Scientist: A phenylalanine on one of the target's strands meets all three binding loops of our starting nanobody. The target is heat shock protein HslJ from Marinimicrobium, and residues are numbered sequentially along each chain, without an antibody scheme.

The target sequence is: MRRTMRAFKTLALMALALSAVTACQSFRTAAEQQSGPSLSEFQGSWRVVALSGDELDSSSHAFVEFSEPPRLTGNGGCNRFFGVYQYDESGLRIDSSLGSTRMACAAPVMAQEARMFELLPQAIAVQLTGSDVLVLKDADGTELLRATRQP

The starting nanobody is: QVQLQESGGGLVQAGGSLRLSCAASGNTFYIVVMGWYRQAPGKERELVASIFIDGVTEYADSVKGRFTISRDNAKNTVYLQMNSLKPEDTAVYYCAAKDLSARLLLFDRPSDVQYWGQGTQVTVSS

Backbone model:
Amino acid sequence: MRRTMRAFKTLALMALALSAVTACQSFRTAAEQQSGPSLSEFQGSWRVVALSGDELDSSSHAFVEFSEPPRLTGNGGCNRFFGVYQYDESGLRIDSSLGSTRMACAAPVMAQEARMFELLPQAIAVQLTGSDVLVLKDADGTELLRATRQP
Amino acid sequence: QVQLQESGGGLVQAGGSLRLSCAASGNTFYIVVMGWYRQAPGKERELVASIFIDGVTEYADSVKGRFTISRDNAKNTVYLQMNSLKPEDTAVYYCAAKDLSARLLLFDRPSDVQYWGQGTQVTVSS
Repeated sequence: MRRTMRAFKTLALMALALSAVTACQSFRTAAEQQSGPSLSEFQGSWRVVALSGDELDSSSHAFVEFSEPPRLTGNGGCNRFFGVYQYDESGLRIDSSLGSTRMACAAPVMAQEARMFELLPQAIAVQLTGSDVLVLKDADGTELLRATRQP
Repeated sequence: QVQLQESGGGLVQAGGSLRLSCAASGNTFYIVVMGWYRQAPGKERELVASIFIDGVTEYADSVKGRFTISRDNAKNTVYLQMNSLKPEDTAVYYCAAKDLSARLLLFDRPSDVQYWGQGTQVTVSS
């Protein structure tokens, strides 16, 4: 009876120690995968090619431009727009108060533009693939906008 | 608030050139468009040229090819280079601006302007 109880206690302590090490490794891996580009790497003009995974027509002229902070400019496909952004260790923030011109275009173009203006302020994270593909993501890691660098 | 200070007006002979400057001060990082209006004696104030922070420019037909608007972002300053001046260009020239608080960013009428300078006289003699 005394020898069997000591062996069981020793095995239980080793199992608990292994479980704690595994949990710490999982936290480290998740934290290390959340890095974004530097400001200088993603500044520039970006032609929008998809909104929430829905690809835009290749004739679309929608784009965003990240200039020196806080200046955000672009075109939603019909209207030029202007906003304020910040980018730091906490990620991307775009002020929800976007200003725009007030041109009328065909209804599908206007709907696309309204969608883009709704999505932009939700962006928290920036991802670059090479130097040429920009993805803006929300807090959950969901793709909001995909764009390609333009000259 | 934004304050606009013009300079560079004066008397010039027809065919001559002038360069107007307008420096913005105050809470200027929200300015999205700056430009120049002018008012000749007995006439309404009219848009001469505008420039948005995205670089898009507009000109009155009467000045196209003769006047050039430009912006120095580092100095919060807009310039109007006026070449081939005519007696008809004689007016008080007003710097004008609008910031992002307006949301609707039209700038082709005086009622669209949010901030005015004090004006600078340009006189073109024959």

Colleague: That residue is the target's Phe82. Every structure and binding effect we discuss is a computational prediction, not a laboratory measurement.

Scientist: In CDR2, the binder's Ile53 rests against the target's Thr73 and Phe82. Does I53R leave the predicted affinity intact?

Colleague: No, it drops sharply, and the mutant has no reliable pose. Arginine probably suits this spot poorly because it puts a long, charged chain against an aromatic ring, near the target's own Arg71. The starting design remains the incumbent, our best so far.

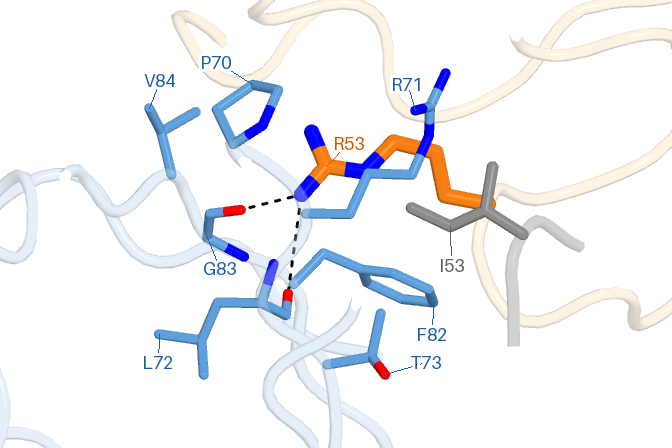
I53R near the target's Arg71, Thr73 and Phe82, with the old side chain gray, the new one orange and target residues blue. Dashes in these pictures mark polar contacts in a single prediction; the discussion ignores those that don't recur across predictions.

Scientist: The binder's Asp54 touches the target's Thr73 and Phe82 and forms a salt bridge with its Arg80. Leu100, in the binder's CDR3, lies on the target's Phe82 and Gly83. If we make D54Q+L100S, do we lose predicted affinity?

Colleague: Yes, it falls a long way, and the binder cannot be placed with confidence. Glutamine removes a negative charge and serine removes nonpolar surface. Either could be responsible, and this mutant cannot separate them.

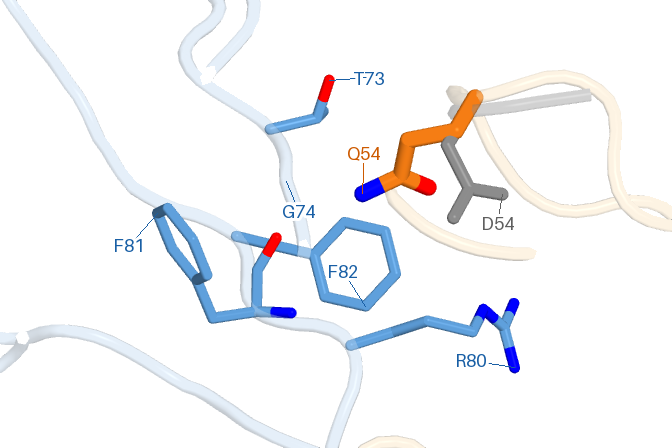
D54Q, with the mutant laid onto the earlier design's pose, near the target's Thr73, Arg80 and Phe82.

Scientist: Take that same leucine over the target's Phe82 and Gly83. What is your best estimate: does L100F alone strengthen, weaken or preserve binding?

Colleague: Weakens it greatly, by this estimate, with no dependable pose. Phenylalanine is still hydrophobic, so I suspect shape: a rigid ring may not settle against the strand as leucine does.

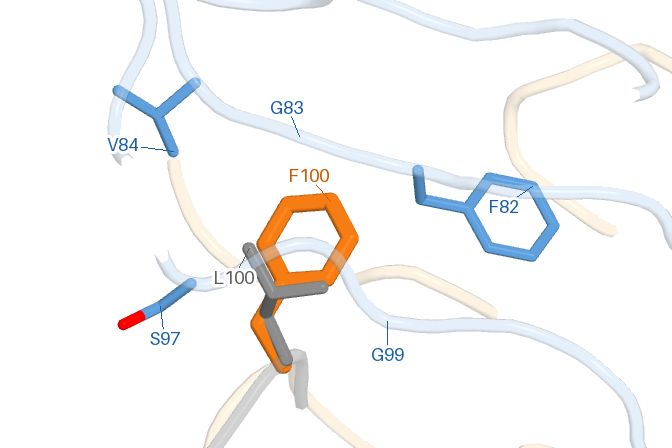
L100F beside the target's Phe82, Gly83 and Val84.

Scientist: The binder's Val56, in CDR2, leans on the target's Arg80. Is the V56Y mutant predicted to bind more tightly than the incumbent?

Colleague: No, predicted binding is much weaker, and the pose is uncertain. Tyrosine can stack on arginine, but here its ring may be too bulky or point the wrong way.

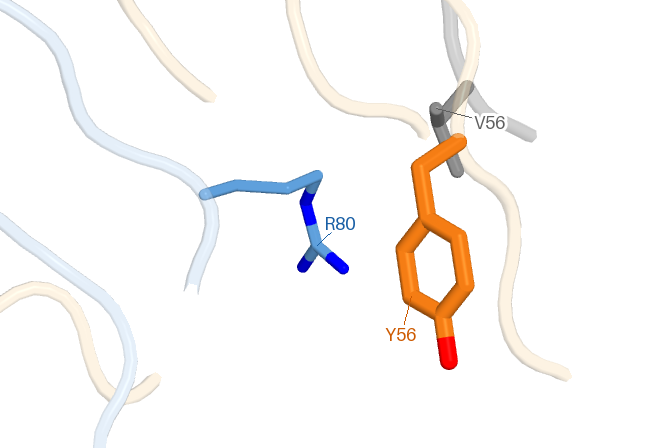
V56Y beside the target's Arg80.

Scientist: Return to the binder's Asp54, which touches Thr73 and Phe82 and pairs with Arg80 on the target. Describe the change in predicted affinity from D54Y.

Colleague: It falls steeply, and no trustworthy pose emerges. Tyrosine cannot form the salt bridge, and it needs far more room than aspartate. Both may contribute.

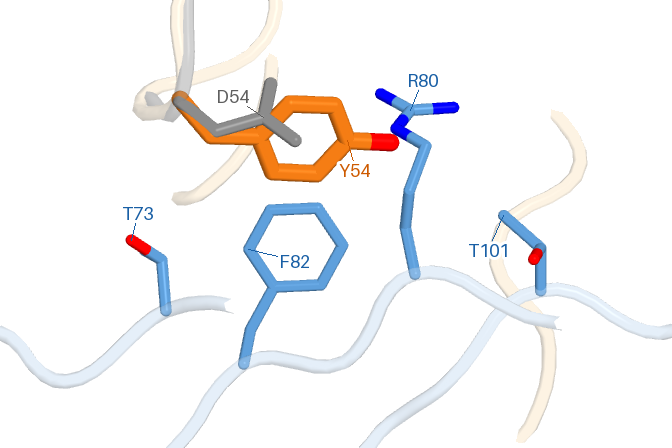
D54Y, with the mutant laid onto the earlier design's pose, near the target's Thr73, Arg80 and Phe82.

Scientist: At the binder's Val56, against the target's Arg80, does V56P leave the predicted affinity intact?

Colleague: No, it drops heavily, with no settled placement on the target. Proline is close to valine in size, but it restricts the backbone and lacks an amide hydrogen, so it may distort CDR2.

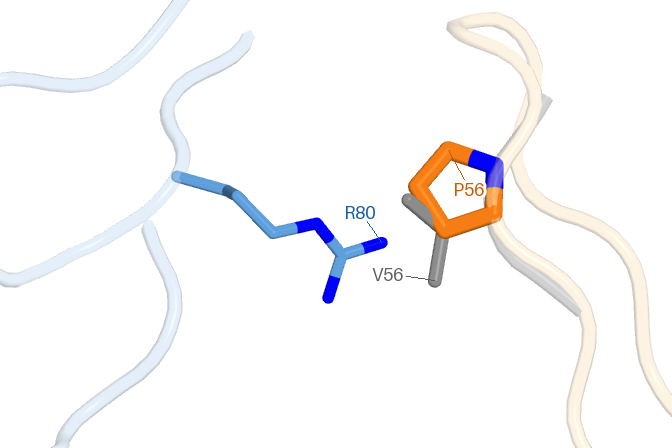
V56P, with the mutant laid onto the earlier design's pose, beside the target's Arg80.

Scientist: The binder's Asp108, in CDR3, has no steady contact with the target. If we make D108E, do we lose predicted affinity?

Colleague: No, we gain it, and this mutant becomes the incumbent. Glu108 has no lasting contact either. Elsewhere, the binder's framework Arg71 is no longer close to the target's Arg71, which may ease repulsion. The contacts do not explain how a slightly longer acid would bring that about.

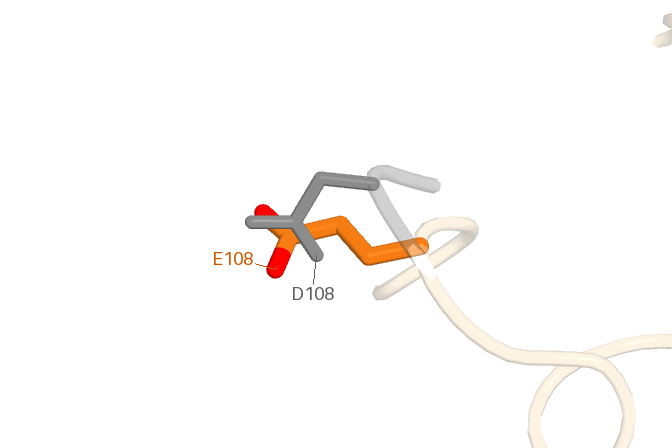
D108E, with no target residue close enough to be drawn.

Scientist: With Glu108 carried forward, the binder's Val56 still touches the target's Arg80. Would you estimate that V56K strengthens, weakens or preserves binding?

Colleague: Weakens it, by this estimate. Lys56 keeps the contact with Arg80 but sets one positive charge beside another, and the Arg71 residues of binder and target are close again. Repulsion is a plausible cause, and the incumbent keeps valine.

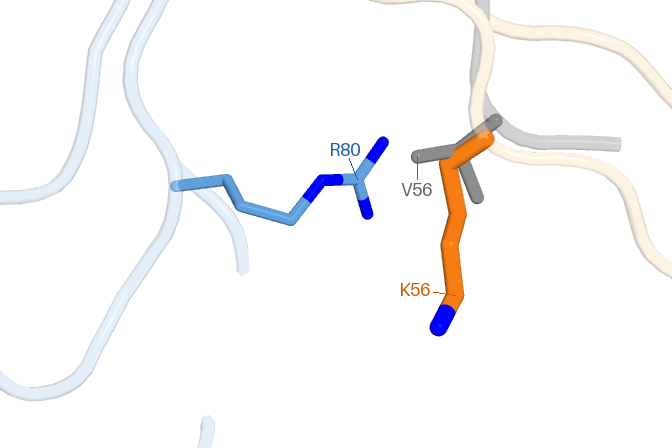
V56K beside the target's Arg80.

Scientist: Consider the binder's Asp54 again, with its salt bridge to the target's Arg80 and its contacts with Thr73 and Phe82. Is the D54I mutant expected to bind more tightly than the incumbent?

Colleague: No, it is expected to bind far more weakly, and its pose is unreliable. Isoleucine is much smaller than tyrosine, so bulk alone is an unlikely explanation. All the replacements here lack the negative charge, which points to the salt bridge, although aspartate may also help shape the loop.

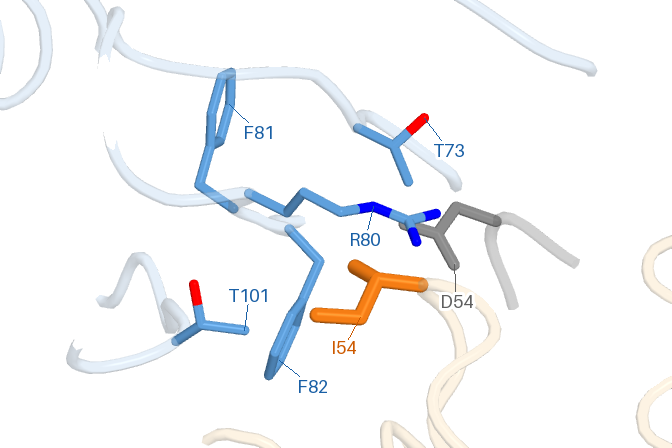
D54I near the target's Thr73, Arg80 and Phe82.

Scientist: In the incumbent, Phe52 of CDR2 sits against the target's Phe82. How does predicted affinity change with F52W?

Colleague: It rises. Trp52 touches both Phe82 and Arg80, regaining an Arg80 contact that phenylalanine makes in the starting design. The broader indole probably spans the two more steadily, and its electron-rich face suits arginine. This is the new incumbent, with Trp52 and Glu108.

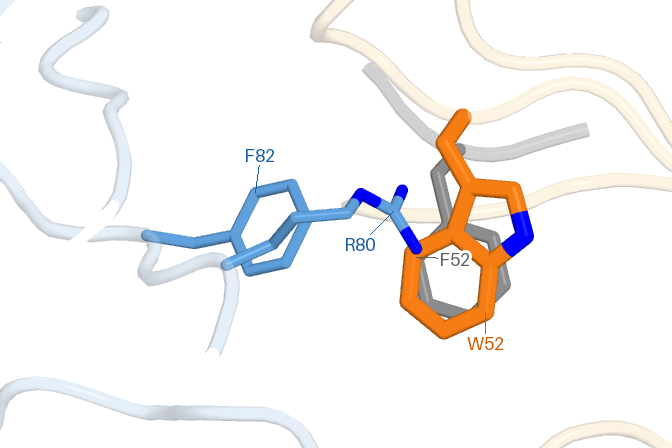
F52W beside the target's Arg80 and Phe82.

Scientist: Lys98, at the base of the binder's CDR3, makes no persistent contact with the target. Does K98A leave the predicted affinity intact?

Colleague: It actually increases, so Ala98 joins the incumbent. Alanine has no stable target contact either, but the binder's Arg103 now rests on the target's Ser97. Removing lysine might let the loop settle, or reduce repulsion from an arginine-rich site. The contacts leave the cause open.

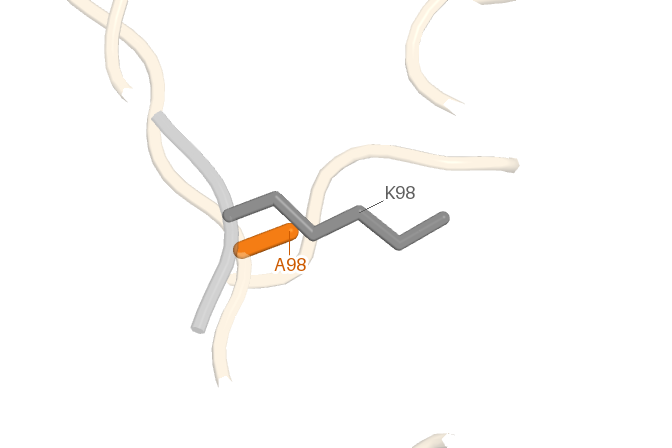
K98A, with no target residue close enough to be drawn.

Scientist: The binder's Thr57, in CDR2, has no regular contact with the target, while its Leu104, in CDR3, lies against the target's Arg102. If we make T57I+L104I, do we lose predicted affinity?

Colleague: No, we gain it, and both mutations enter the incumbent. Ile57 still has no steady contact, Ile104 keeps the one with Arg102, and the binder's Arg103 stops packing against the target's Ser97. Nothing there explains the gain. Isoleucine may favor a useful backbone shape, but neither mutation can be credited alone.

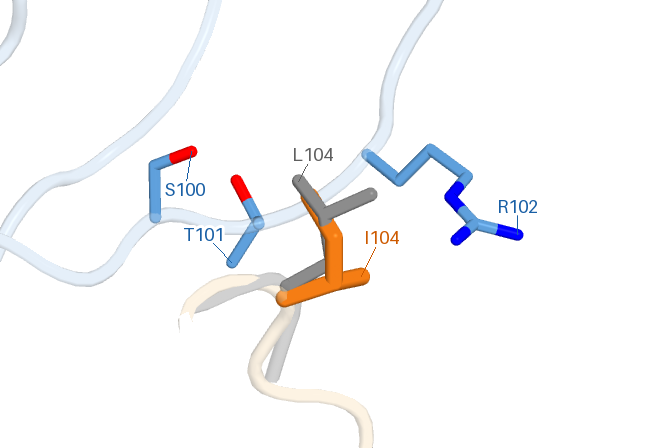
L104I beside the target's Ser100, Thr101 and Arg102.

Scientist: The binder's Leu105 nestles against the target's Phe82 and Gly99, and its backbone hydrogen-bonds to the backbone of the target's Ser100. What is your estimate for L105Y: stronger, weaker or preserved binding?

Colleague: Much weaker, by this estimate. Tyr105 keeps those interactions and also packs against Ser100, while the binder's Phe29 loses touch with the target's Val84. The larger ring may shift the binder, though the contacts hardly account for so large a drop.

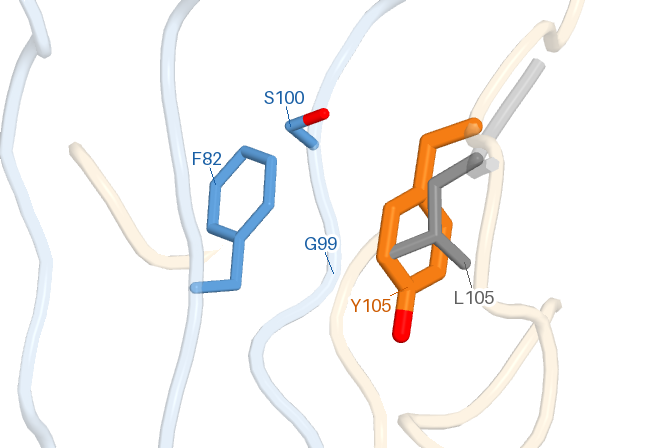
L105Y among the target's Phe82, Gly99 and Ser100.

Scientist: For that same leucine, on the target's Phe82 and Gly99 and bonded to Ser100, is the L105S mutant predicted to bind more tightly than the incumbent?

Colleague: No, predicted binding is far weaker. Ser105 touches only the target's Arg102. The backbone hydrogen bonds from binder positions 103 and 105 to the target's Ser100 disappear, as does the contact between the binder's Ile104 and Arg102. Given the tyrosine result too, I infer that leucine has the size and nonpolar surface to seat this stretch of CDR3.

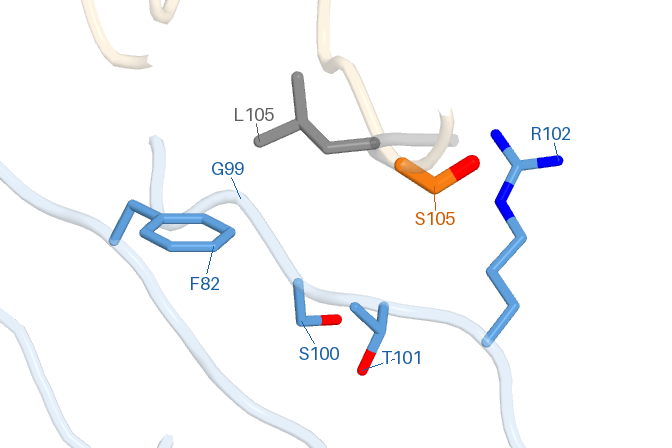
L105S near the target's Phe82, Gly99, Ser100 and Arg102.

Scientist: The incumbent still has Val56 against the target's Arg80. Describe the change in predicted affinity from V56L.

Colleague: It holds about steady, and the incumbent stays. Leu56 touches Arg80 just as valine does. Set beside tyrosine, proline and lysine, this suggests that the position accepts a modest, uncharged aliphatic side chain that leaves the backbone undisturbed.

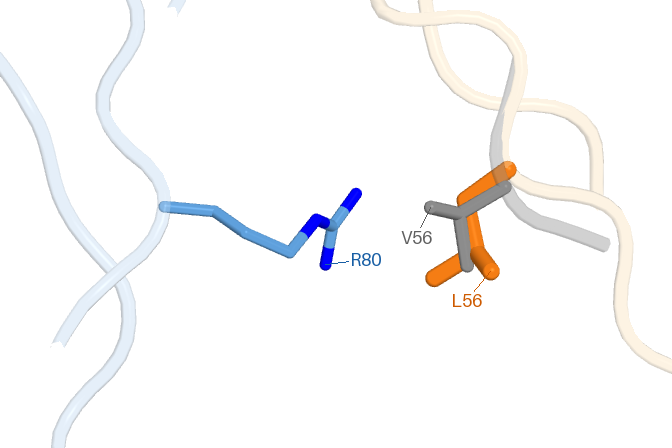
V56L beside the target's Arg80.

Scientist: Which design is best overall?

Colleague: The one carrying F52W+T57I+K98A+L104I+D108E. It is predicted to bind far better than the starting design, and its interface is modelled with confidence.

Its sequence is: QVQLQESGGGLVQAGGSLRLSCAASGNTFYIVVMGWYRQAPGKERELVASIWIDGVIEYADSVKGRFTISRDNAKNTVYLQMNSLKPEDTAVYYCAAADLSARILLFERPSDVQYWGQGTQVTVSS

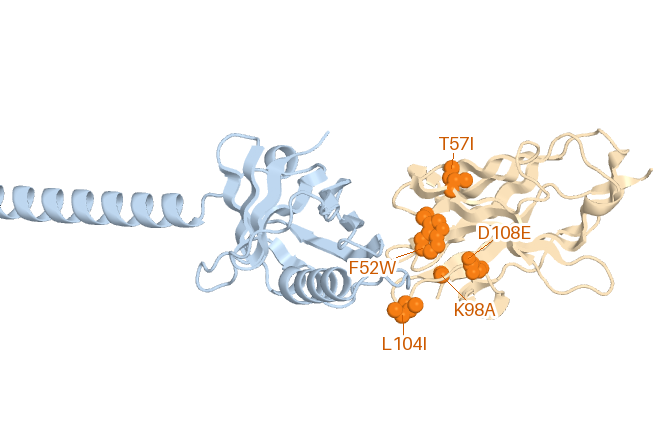
The final complex, with the target pale blue, the binder pale orange and side chains that differ from the start as orange spheres.

Scientist: What does this target want from a binder?

Colleague: The predictions favor a largely nonpolar cover for the target's Phe82, supplied by the binder's Val32, Trp52, Ile53, Leu100 and Leu105. Beside the target's Arg80, they favor tryptophan at binder position 52, aspartate at 54 for the salt bridge, and valine or leucine at 56.

In CDR3, they favor keeping the backbone hydrogen bonds from Arg103 and Leu105 to the target's Ser100, with the binder's Ile104 and Leu106 against the target's Arg102. In CDR1, Phe29 covers the target's Pro70 and, with Tyr30, its Val84, though no mutant tests these. Ala98 and Glu108 show that binder positions without steady target contacts can also improve predicted binding.

The predictions argue against positive charge at binder positions 53 and 56, losing the acid at 54, proline at 56 and serine at 105. They also disfavor the rings tried at 56, 100 and 105, where an aliphatic side chain appears to fit better.